The target is the head-closure protein from unclassified Caudoviricetes.

Target sequence: MSRITAEYIQTYGNYYDNISIVPDAGVTVKVEAYTGTEWVEDSKSPMTESGTVFARNTTLRLTPTGGGAWVGDGQGGE

Starting antibody Fv, numbered sequentially along each chain: VH: QVQLVQSGAEVKKPGASVKVSCKASGYTFTNYAIHWVRQAPGQGLEWMGYIFIVAGITKYNEKFKGKATMTSDTSASTAYMELSSLRSDDTAVYYCARQNIFTNYLAYWGQGTTVTVSS VL: DIVMTQSPSTLSASVGDRVTITCKASQSVDDSLAWYQQKPGKAPKLLISDDSTLQSGVPSRFSGSGSGTEFTLTISSLQPDDFATYFCQQTYSYPFTFGQGTKLEIK

In silico complex, binder last:
């Protein structure tokens, strides 16, 4: 798991099915997926509790508000 | 192996512009943001901003808005930074760098491009 | 902008010494702090991320600690390869500011 406290953008390939997001207490993480023309908010967004979002072959924009969050694949790999 | 290879040194007069290139290899170019960092002679490092290739999203340090323009060419796996209206205090080494997965930390760096602005 | 202030600006030490370099943030940056090493004419090298996470291939004599506003980089036993300039950087919020650097010189 690694920490984000500012907007973070990443494209994930075939290796990742899901990514884990663990917001700190009182933190909200906005999760957006890029469609090729626009950003669309994920159905789990805004995240206030730990969870996973679909990432395989997806460009995600993660925006924490009120603090930071931990992000990873939940399996210790990078 | 991830590599970032930058264009060669430039000598410019005040008022000119310069475009520095950063050619990426060893990874999927469009998956990561490319950041730009400058270092004036004998000085520390300054974060200038980043470009995220797929969405063409840029984030600039406010200090460099209007001075720097970050672009990319995905067919060439190359990021660019253009500096306009050059002044002598724009003399610096300019680095491109790529972040690690899951973080904004800069794990991979180009060799730097020296831009010298003199009359 | 979050101002990162390093101390000392210059540090003279001998091979085998234990040294510490301090980085102070003008406001809390949680654990969102990195340390870089730079040798003359070369690009910076990432040593430590998230305050204390040692990067692959970095010798275990390097360690980071602290949180919030005050951070330290420690080299437990200096080697000849360690004489360089060290920078901290916060990634808590934009713009991602660096400290002014600490030059570590041979005594």
């Amino acid at each position: 798991m690694s920490r984000i406290t500012a907007e973070y953008i990443q494209t994930y390939g075939n290796y990742y099915d899901n990514i884990s997001i663990v917001p700190d207490a009182g933190v909200t993480v906005k999760v957006e997926a890029y469609t090729g023309t626009e950003w669309v908010e994920d159905s789990k967004s805004p995240m206030t509790e730990s969870g996973t979002v679909f990432a395989r072959n997806t460009t995600l924009r993660l925006t924490p508000t009120g603090g930071g969050a931990w992000v990873g694949d939940g399996q210790g790999g990078e | 192996q991830v590599q970032l290879v930058q264009s060669g040194a430039e000598v410019k007069k005040p008022g000119a512009s310069v475009k520095v290139s950063c050619k990426a290899s060893g990874y999927t170019f469009t998956n990561y943001a490319i950041h730009w960092v400058r270092q004036a002679p004998g000085q520390g490092l300054e974060w200038m901003g980043y470009i995220f290739i797929v969405a063409g999203i840029t984030k600039y340090n406010e200090k460099f808005k209007g001075k720097a323009t970050m672009t990319s060419d995905t067919s060439a796996s190359t990021a660019y930074m253009e500096l306009s209206s050059l002044r002598s205090d724009d003399t610096a080494v300019y680095y491109c760098a790529r972040q690690n997965i899951f973080t904004n930390y800069l794990a991979y760096w180009g060799q730097g491009t020296t831009v010298t602005v003199s009359s | 902008d979050i101002v990162m202030t390093q101390s000392p600006s210059t540090l003279s030490a001998s091979v085998g010494d234990r040294v510490t370099i301090t980085c102070k943030a003008s406001q809390s940056v949680d654990d969102s702090l990195a340390w870089y090493q730079q040798k003359p004419g070369k690009a910076p090298k990432l040593l430590i991320s998230d305050d204390s996470t040692l990067q692959s291939g970095v010798p275990s004599r390097f360690s980071g600690s602290g949180s919030g506003t005050e951070f330290t980089l420690t080299i437990s036993s200096l080697q000849p390869d360690d004489f360089a300039t060290y920078f901290c950087q916060q990634t808590y919020s934009y713009p991602f500011t660096f400290g002014q650097g600490t030059k570590l010189e041979i005594k």

Every structure and outcome here is computed, and none is measured.

Does mutating VH alanine 33 to leucine and VL threonine 91 to valine make binding tighter or looser?

Result: Tighter, the prediction says, and this variant becomes the parent. VH Ala33 has no stable contact, whereas leucine reaches target Ile9. VL 91 keeps its backbone hydrogen bond to target Thr5. The new hydrophobic contact plausibly helps, but this step cannot separate the two mutations.

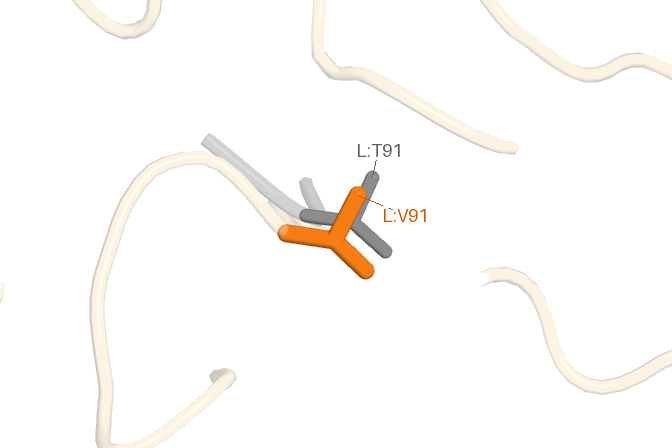
VL threonine 91 to valine, old side chain gray and new orange, with no target residue (blue in other close-ups) near enough to draw. In every panel, a dashed line is a polar contact in that particular model; a bond that most other predictions lack is treated as absent in the text.

Which binds more strongly, the parent or a variant with VL phenylalanine 96 to valine?

Result: The parent, by a wide predicted margin. The ring rests against target Ala6, while valine makes no lasting contact, and VH Phe52 also loses target Trp39. Valine is probably too short to reach alanine's small methyl group.

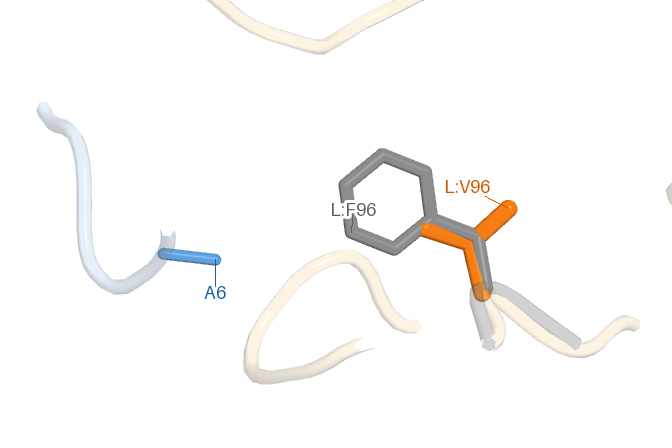
VL phenylalanine 96 to valine, beside target Ala6.

Does mutating VL tyrosine 94 to lysine cost affinity?

Result: Yes, predicted affinity falls sharply. Tyrosine lies against target Ala6 and Glu7 and hydrogen-bonds to the Glu7 backbone. The variant cannot be placed reliably, so we can only infer that a flexible, charged chain replaces the ring poorly, even near a glutamate.

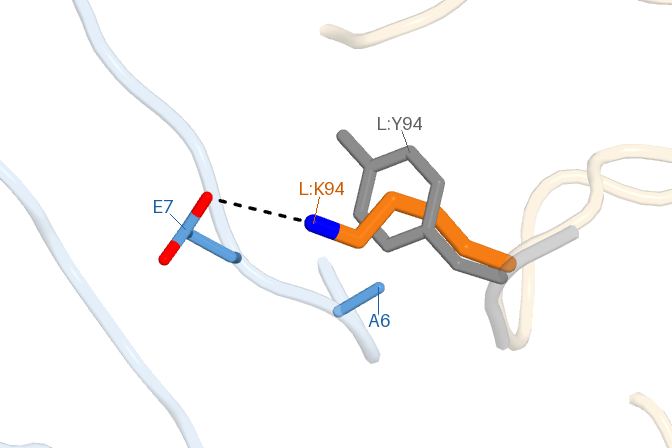
VL tyrosine 94 to lysine, with target Ala6 and Glu7.

Is a version with VH threonine 103 to isoleucine a better binder than the parent?

Result: No, it is predicted to be much poorer. Threonine only grazes target Ser2 and Tyr8, and the variant's binding geometry is uncertain. Such light contacts do not explain so large a loss.

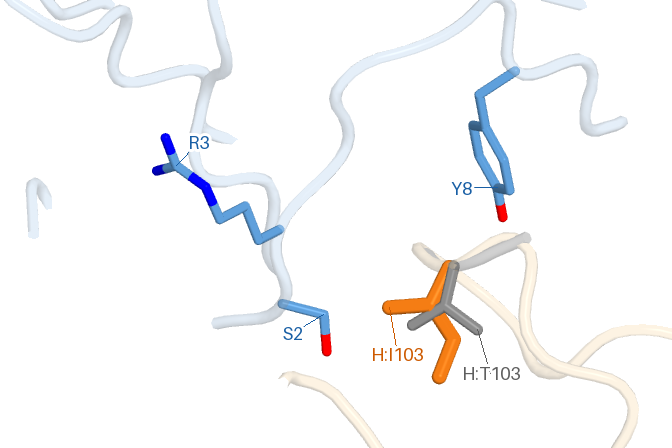
VH threonine 103 to isoleucine, with target Ser2, Arg3 and Tyr8.

Would you expect VL tyrosine 92 to valine, together with VL tyrosine 94 to phenylalanine, to help engage the target?

Result: No, the pair is expected to hinder engagement severely. VL Tyr92 touches target Thr5 and binds it through a backbone hydrogen bond, while VL Tyr94 holds target Ala6 and Glu7. No dependable arrangement emerges for the variant. Losing the ring at 92, the hydroxyl at 94, or both could be responsible.

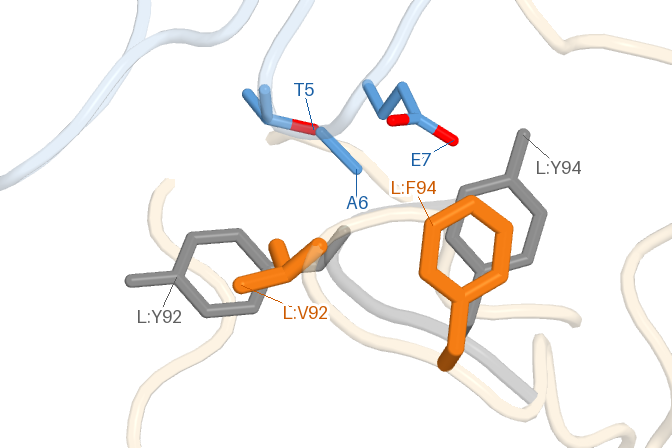
VL tyrosine 92 to valine and tyrosine 94 to phenylalanine, with target Thr5, Ala6 and Glu7.

What happens to binding with VH tyrosine 32 to serine?

Result: Modelled binding deteriorates greatly. Tyrosine leans on target Gln10, offering a broad surface that serine probably cannot replace, although the variant's own contacts are unresolved.

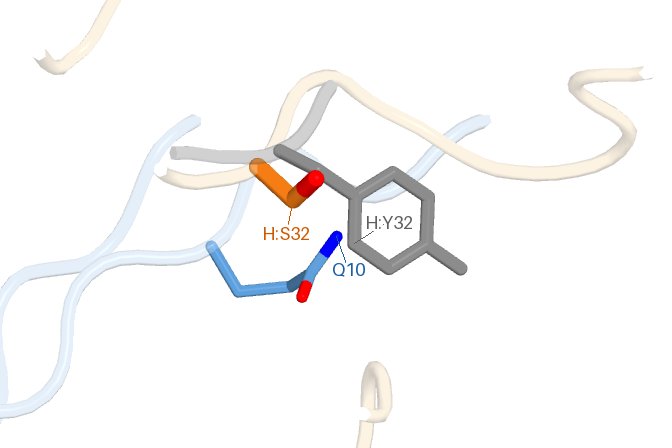
VH tyrosine 32 to serine, laid onto the parent's pose beside target Gln10.

With VH glutamine 99 to arginine and VH isoleucine 101 to threonine, is binding tighter or looser?

Result: Far looser, by prediction. VH Gln99 hydrogen-bonds to the backbone of target Ile9, and VH Ile101 nestles against target Gln10, Tyr12 and Tyr16. The variant has no trustworthy pose. Arginine adds bulk and charge while threonine gives up hydrophobic surface, and either might do the damage.

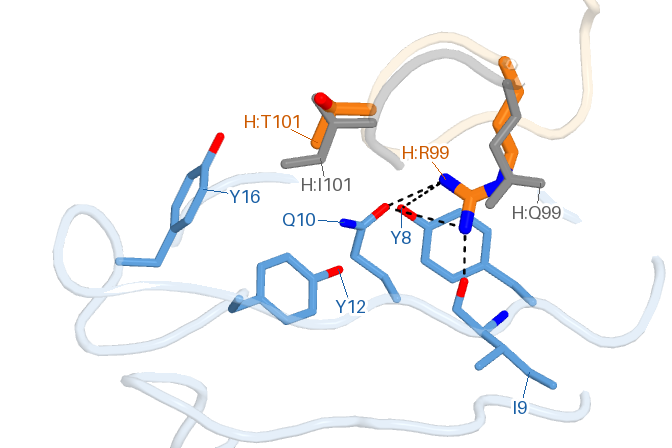
VH glutamine 99 to arginine and isoleucine 101 to threonine, with target Tyr8, Ile9, Gln10, Tyr12 and Tyr16.

Rank VL aspartate 31 to isoleucine against the parent: which binds more strongly?

Result: The variant is predicted to be far stronger and becomes the parent. Aspartate has no steady partner, but isoleucine sits against target Arg3 and Trp70. Neighbouring VL Asp30 gains packing with target Arg3 and Thr5 and is no longer near the like charge of target Asp24. A hydrophobic side chain likely suits the tryptophan ring and arginine's aliphatic stem, and reduced repulsion may contribute.

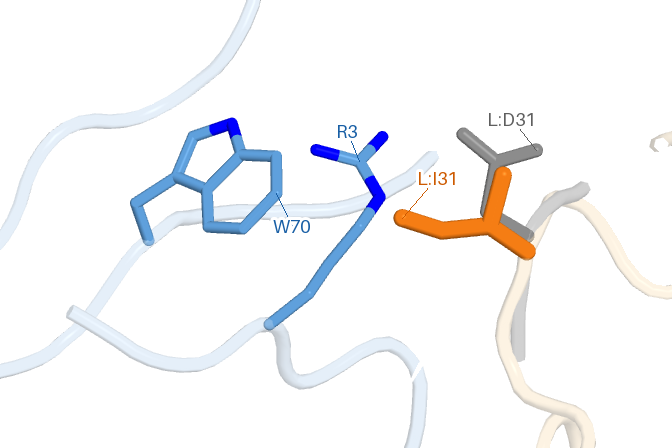
VL aspartate 31 to isoleucine, with target Arg3 and Trp70.

Does the variant with VH threonine 103 to tyrosine lose affinity?

Result: Yes, much of the computed affinity is lost. Threonine brushes target Ser2 and Tyr8, while tyrosine presses against Ser2, so closer contact is no guarantee of improvement. Since isoleucine also fares badly, this position may need a small side chain.

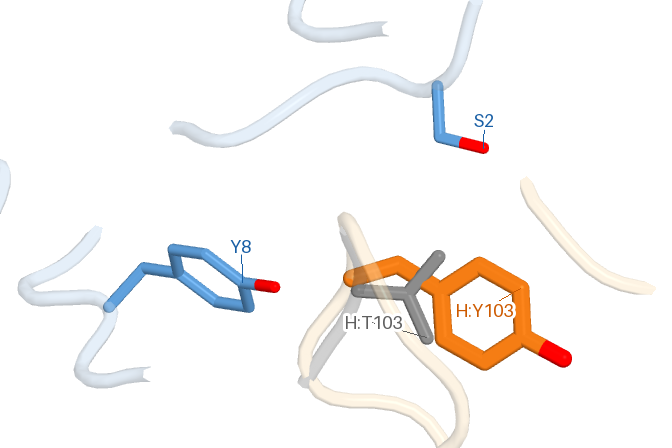
VH threonine 103 to tyrosine, with target Ser2 and Tyr8.

Do VH leucine 33 to aspartate and VL tyrosine 92 to asparagine make a better binder?

Result: No, a far poorer one in the prediction, with no reliable placement. In the parent, these side chains cover target Ile9 and Thr5, respectively. A charge beside hydrophobic Ile9 could be costly, as could removing the ring from Thr5, but their effects are entangled.

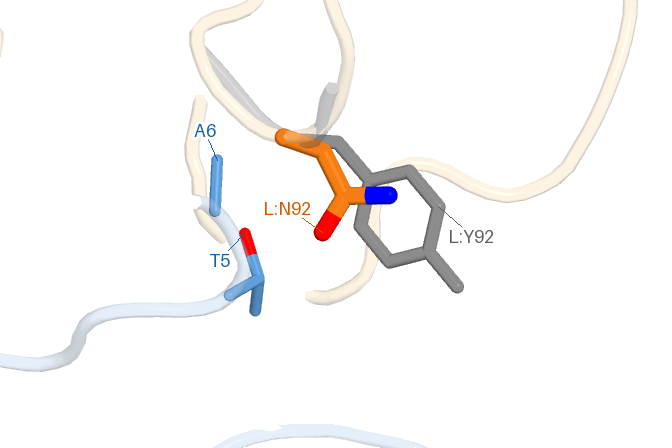
VL tyrosine 92 to asparagine, laid onto the parent's pose with target Thr5 and Ala6.

Should VL aspartate 30 to glutamine help the binder engage?

Result: No, it is expected to hinder engagement. Aspartate forms a salt bridge with target Arg3 and lies against Arg3 and Thr5. Neutral glutamine offers only a hydrogen bond to Arg3, probably an incomplete substitute for paired charges.

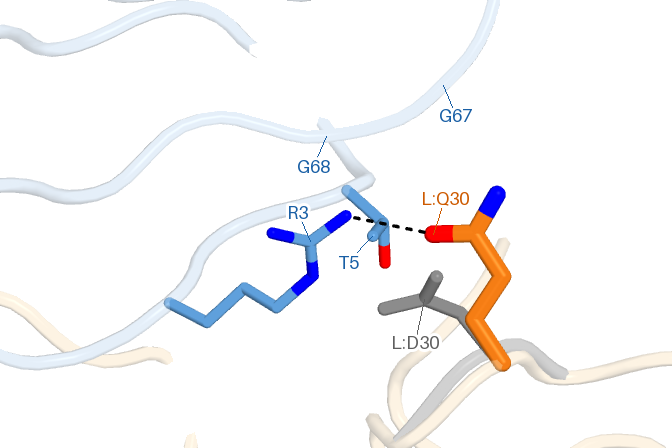
VL aspartate 30 to glutamine, with target Arg3, Thr5, Gly67 and Gly68.

How does binding respond to VH isoleucine 57 to valine?

Result: Predicted binding stays about level, and the parent is retained. Isoleucine rests on target Trp39, which the shorter valine only skims, and VH Phe52 loses its contact with that ring too. Some loosening here seems tolerable.

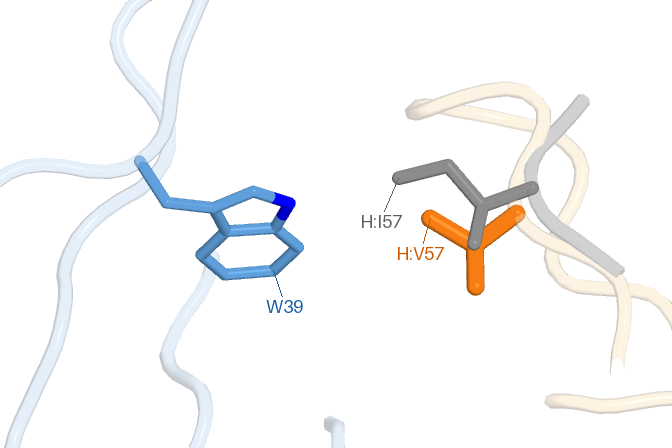
VH isoleucine 57 to valine, beside target Trp39.

Does VL aspartate 30 to tyrosine tighten or loosen binding?

Result: It loosens modelled binding greatly. Tyrosine finds no stable contact, giving up the salt bridge to target Arg3 and the packing against Arg3 and Thr5. The order of aspartate, then glutamine, then tyrosine suggests that this position depends on how well it pairs with the arginine.

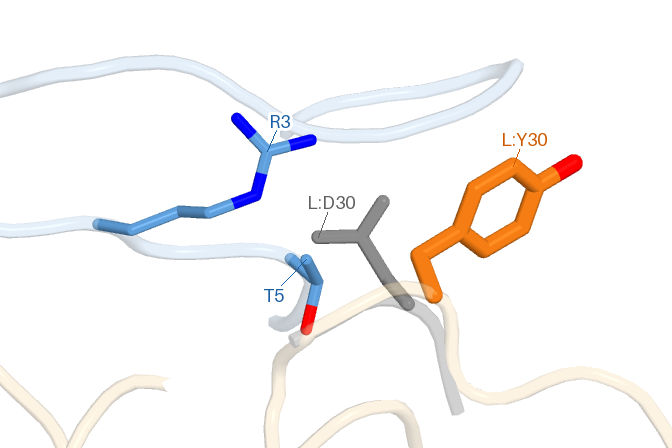
VL aspartate 30 to tyrosine, with target Arg3 and Thr5.

Which is stronger, the parent or a variant with VH leucine 106 to phenylalanine?

Result: Neither; they look equivalent in the prediction, so the parent stays. Neither side chain makes sustained contact with the target. VL Tyr94 loses its hydrogen bond and packing with target Glu7 at no evident cost, suggesting that those contacts are dispensable here.

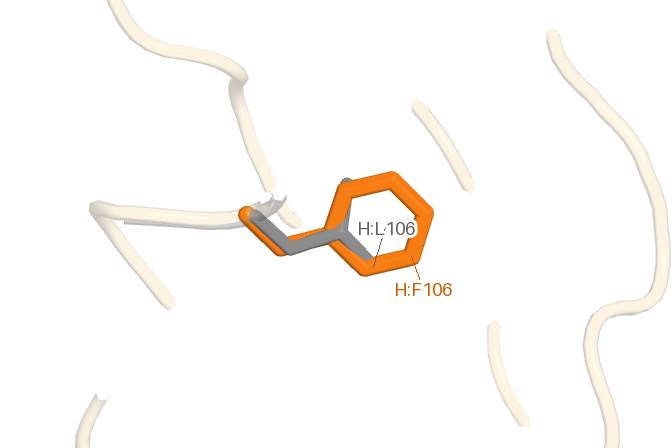
VH leucine 106 to phenylalanine, with no target residue near enough to draw.

Is affinity lost with VH phenylalanine 52 to leucine?

Result: No, predicted affinity rises, and this variant becomes the parent. Leucine touches target Ile9, Trp39 and Thr59, just as phenylalanine does. Meanwhile, VH Tyr50 gains contact with target Ile9, and VH Ile57 with target Tyr34. The smaller side chain may let its neighbours settle closer.

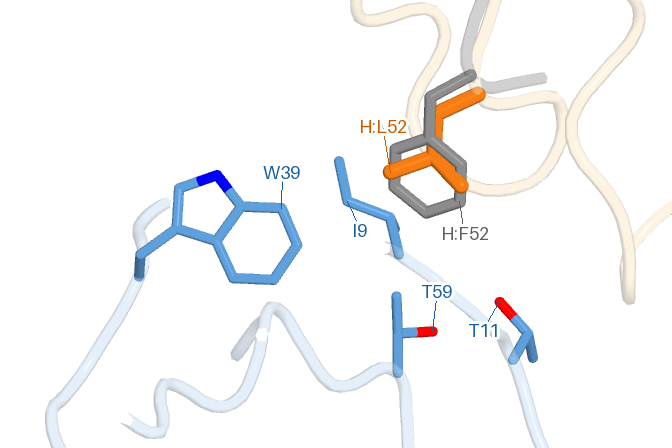
VH phenylalanine 52 to leucine, with target Ile9, Thr11, Trp39 and Thr59.

Does VH leucine 52 to tryptophan give a better binder?

Result: No, it is computed to be much poorer. Tryptophan keeps leucine's partners and adds target Tyr34, and VL Asp50 gains packing with target Arg3. However, VH Tyr50 loses target Ile9, and VH Ile57 loses target Tyr34 and Trp39. Bulk here appears to crowd out the neighbours, consistent with leucine outperforming phenylalanine.

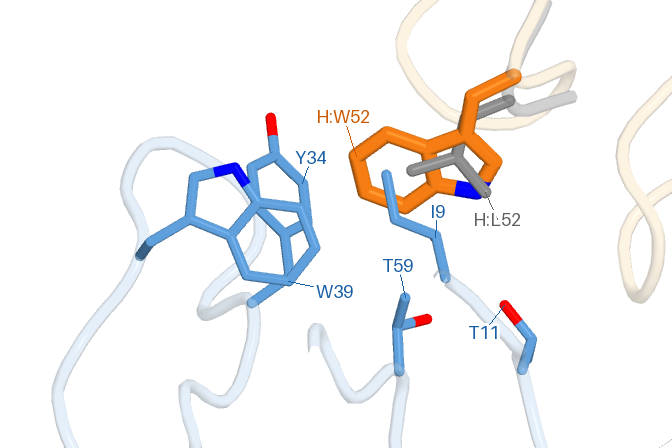
VH leucine 52 to tryptophan, with target Ile9, Thr11, Tyr34, Trp39 and Thr59.

Would VL serine 32 to proline, with VL phenylalanine 96 to methionine, help engagement?

Result: No, predicted engagement suffers badly. Proline lacks serine's hydrogen bond to target Thr5, and methionine fails to keep the ring's contact with target Ala6. VL Asp30 also loses its salt bridge and packing with target Arg3, and VH Phe102 loses target Ile19. Proline may distort its loop, but neither mutation is tested alone.

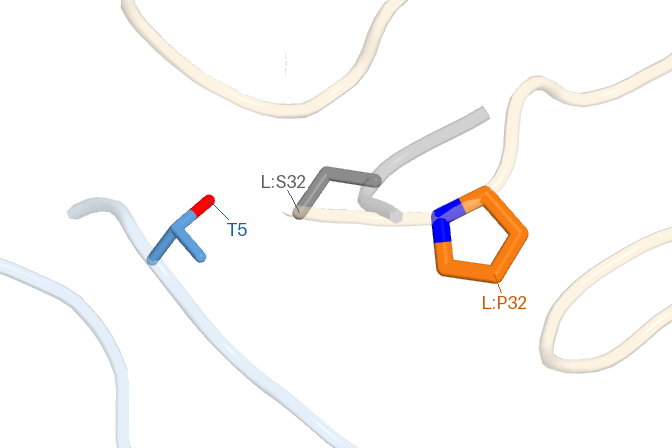
VL serine 32 to proline, beside target Thr5.

The best design overall carries VH Leu33, VH Leu52, VL Ile31 and VL Val91. Its complex is confidently modelled, and it is predicted to bind far better than the start.

Final sequence: VH: QVQLVQSGAEVKKPGASVKVSCKASGYTFTNYLIHWVRQAPGQGLEWMGYILIVAGITKYNEKFKGKATMTSDTSASTAYMELSSLRSDDTAVYYCARQNIFTNYLAYWGQGTTVTVSS VL: DIVMTQSPSTLSASVGDRVTITCKASQSVDISLAWYQQKPGKAPKLLISDDSTLQSGVPSRFSGSGSGTEFTLTISSLQPDDFATYFCQQVYSYPFTFGQGTKLEIK

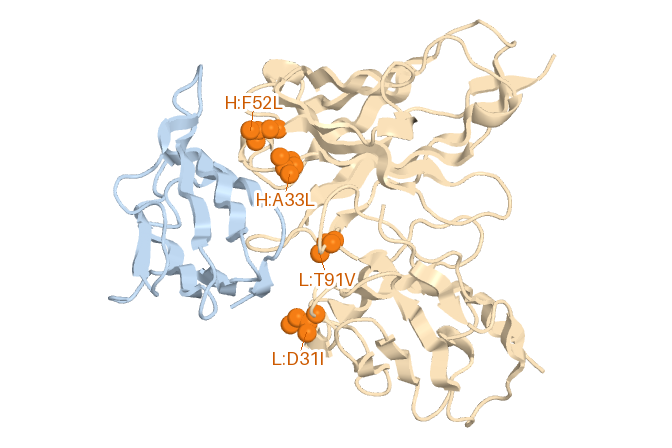
The whole final complex, target pale blue and binder pale orange, with side chains that differ from the start as orange spheres.

So what does this target want from a binder? Around target Arg3, the predictions favor a negative charge at VL 30 and a hydrophobic side chain at VL 31 that also reaches target Trp70. Along target Thr5 to Glu7, they favor the rings of VL Tyr94 and Phe96. VL Ser32 and Tyr92 also look worth keeping, though only paired mutations test them.

Around target Ile9, the predictions favor medium-sized aliphatic residues: leucine at VH 52 and, less certainly, at VH 33. They also favor the ring of VH Tyr32 against target Gln10. VH Gln99 supplies a hydrogen bond to the target backbone, and VH Ile101 and Phe102 cover target Tyr12 and Tyr16, although their individual contributions remain untested.

The predictions argue against enlarging VH Thr103, placing tryptophan at VH 52, removing the charge at VL 30, or trading the rings at VH 32, VL 94 and VL 96 for small or charged side chains.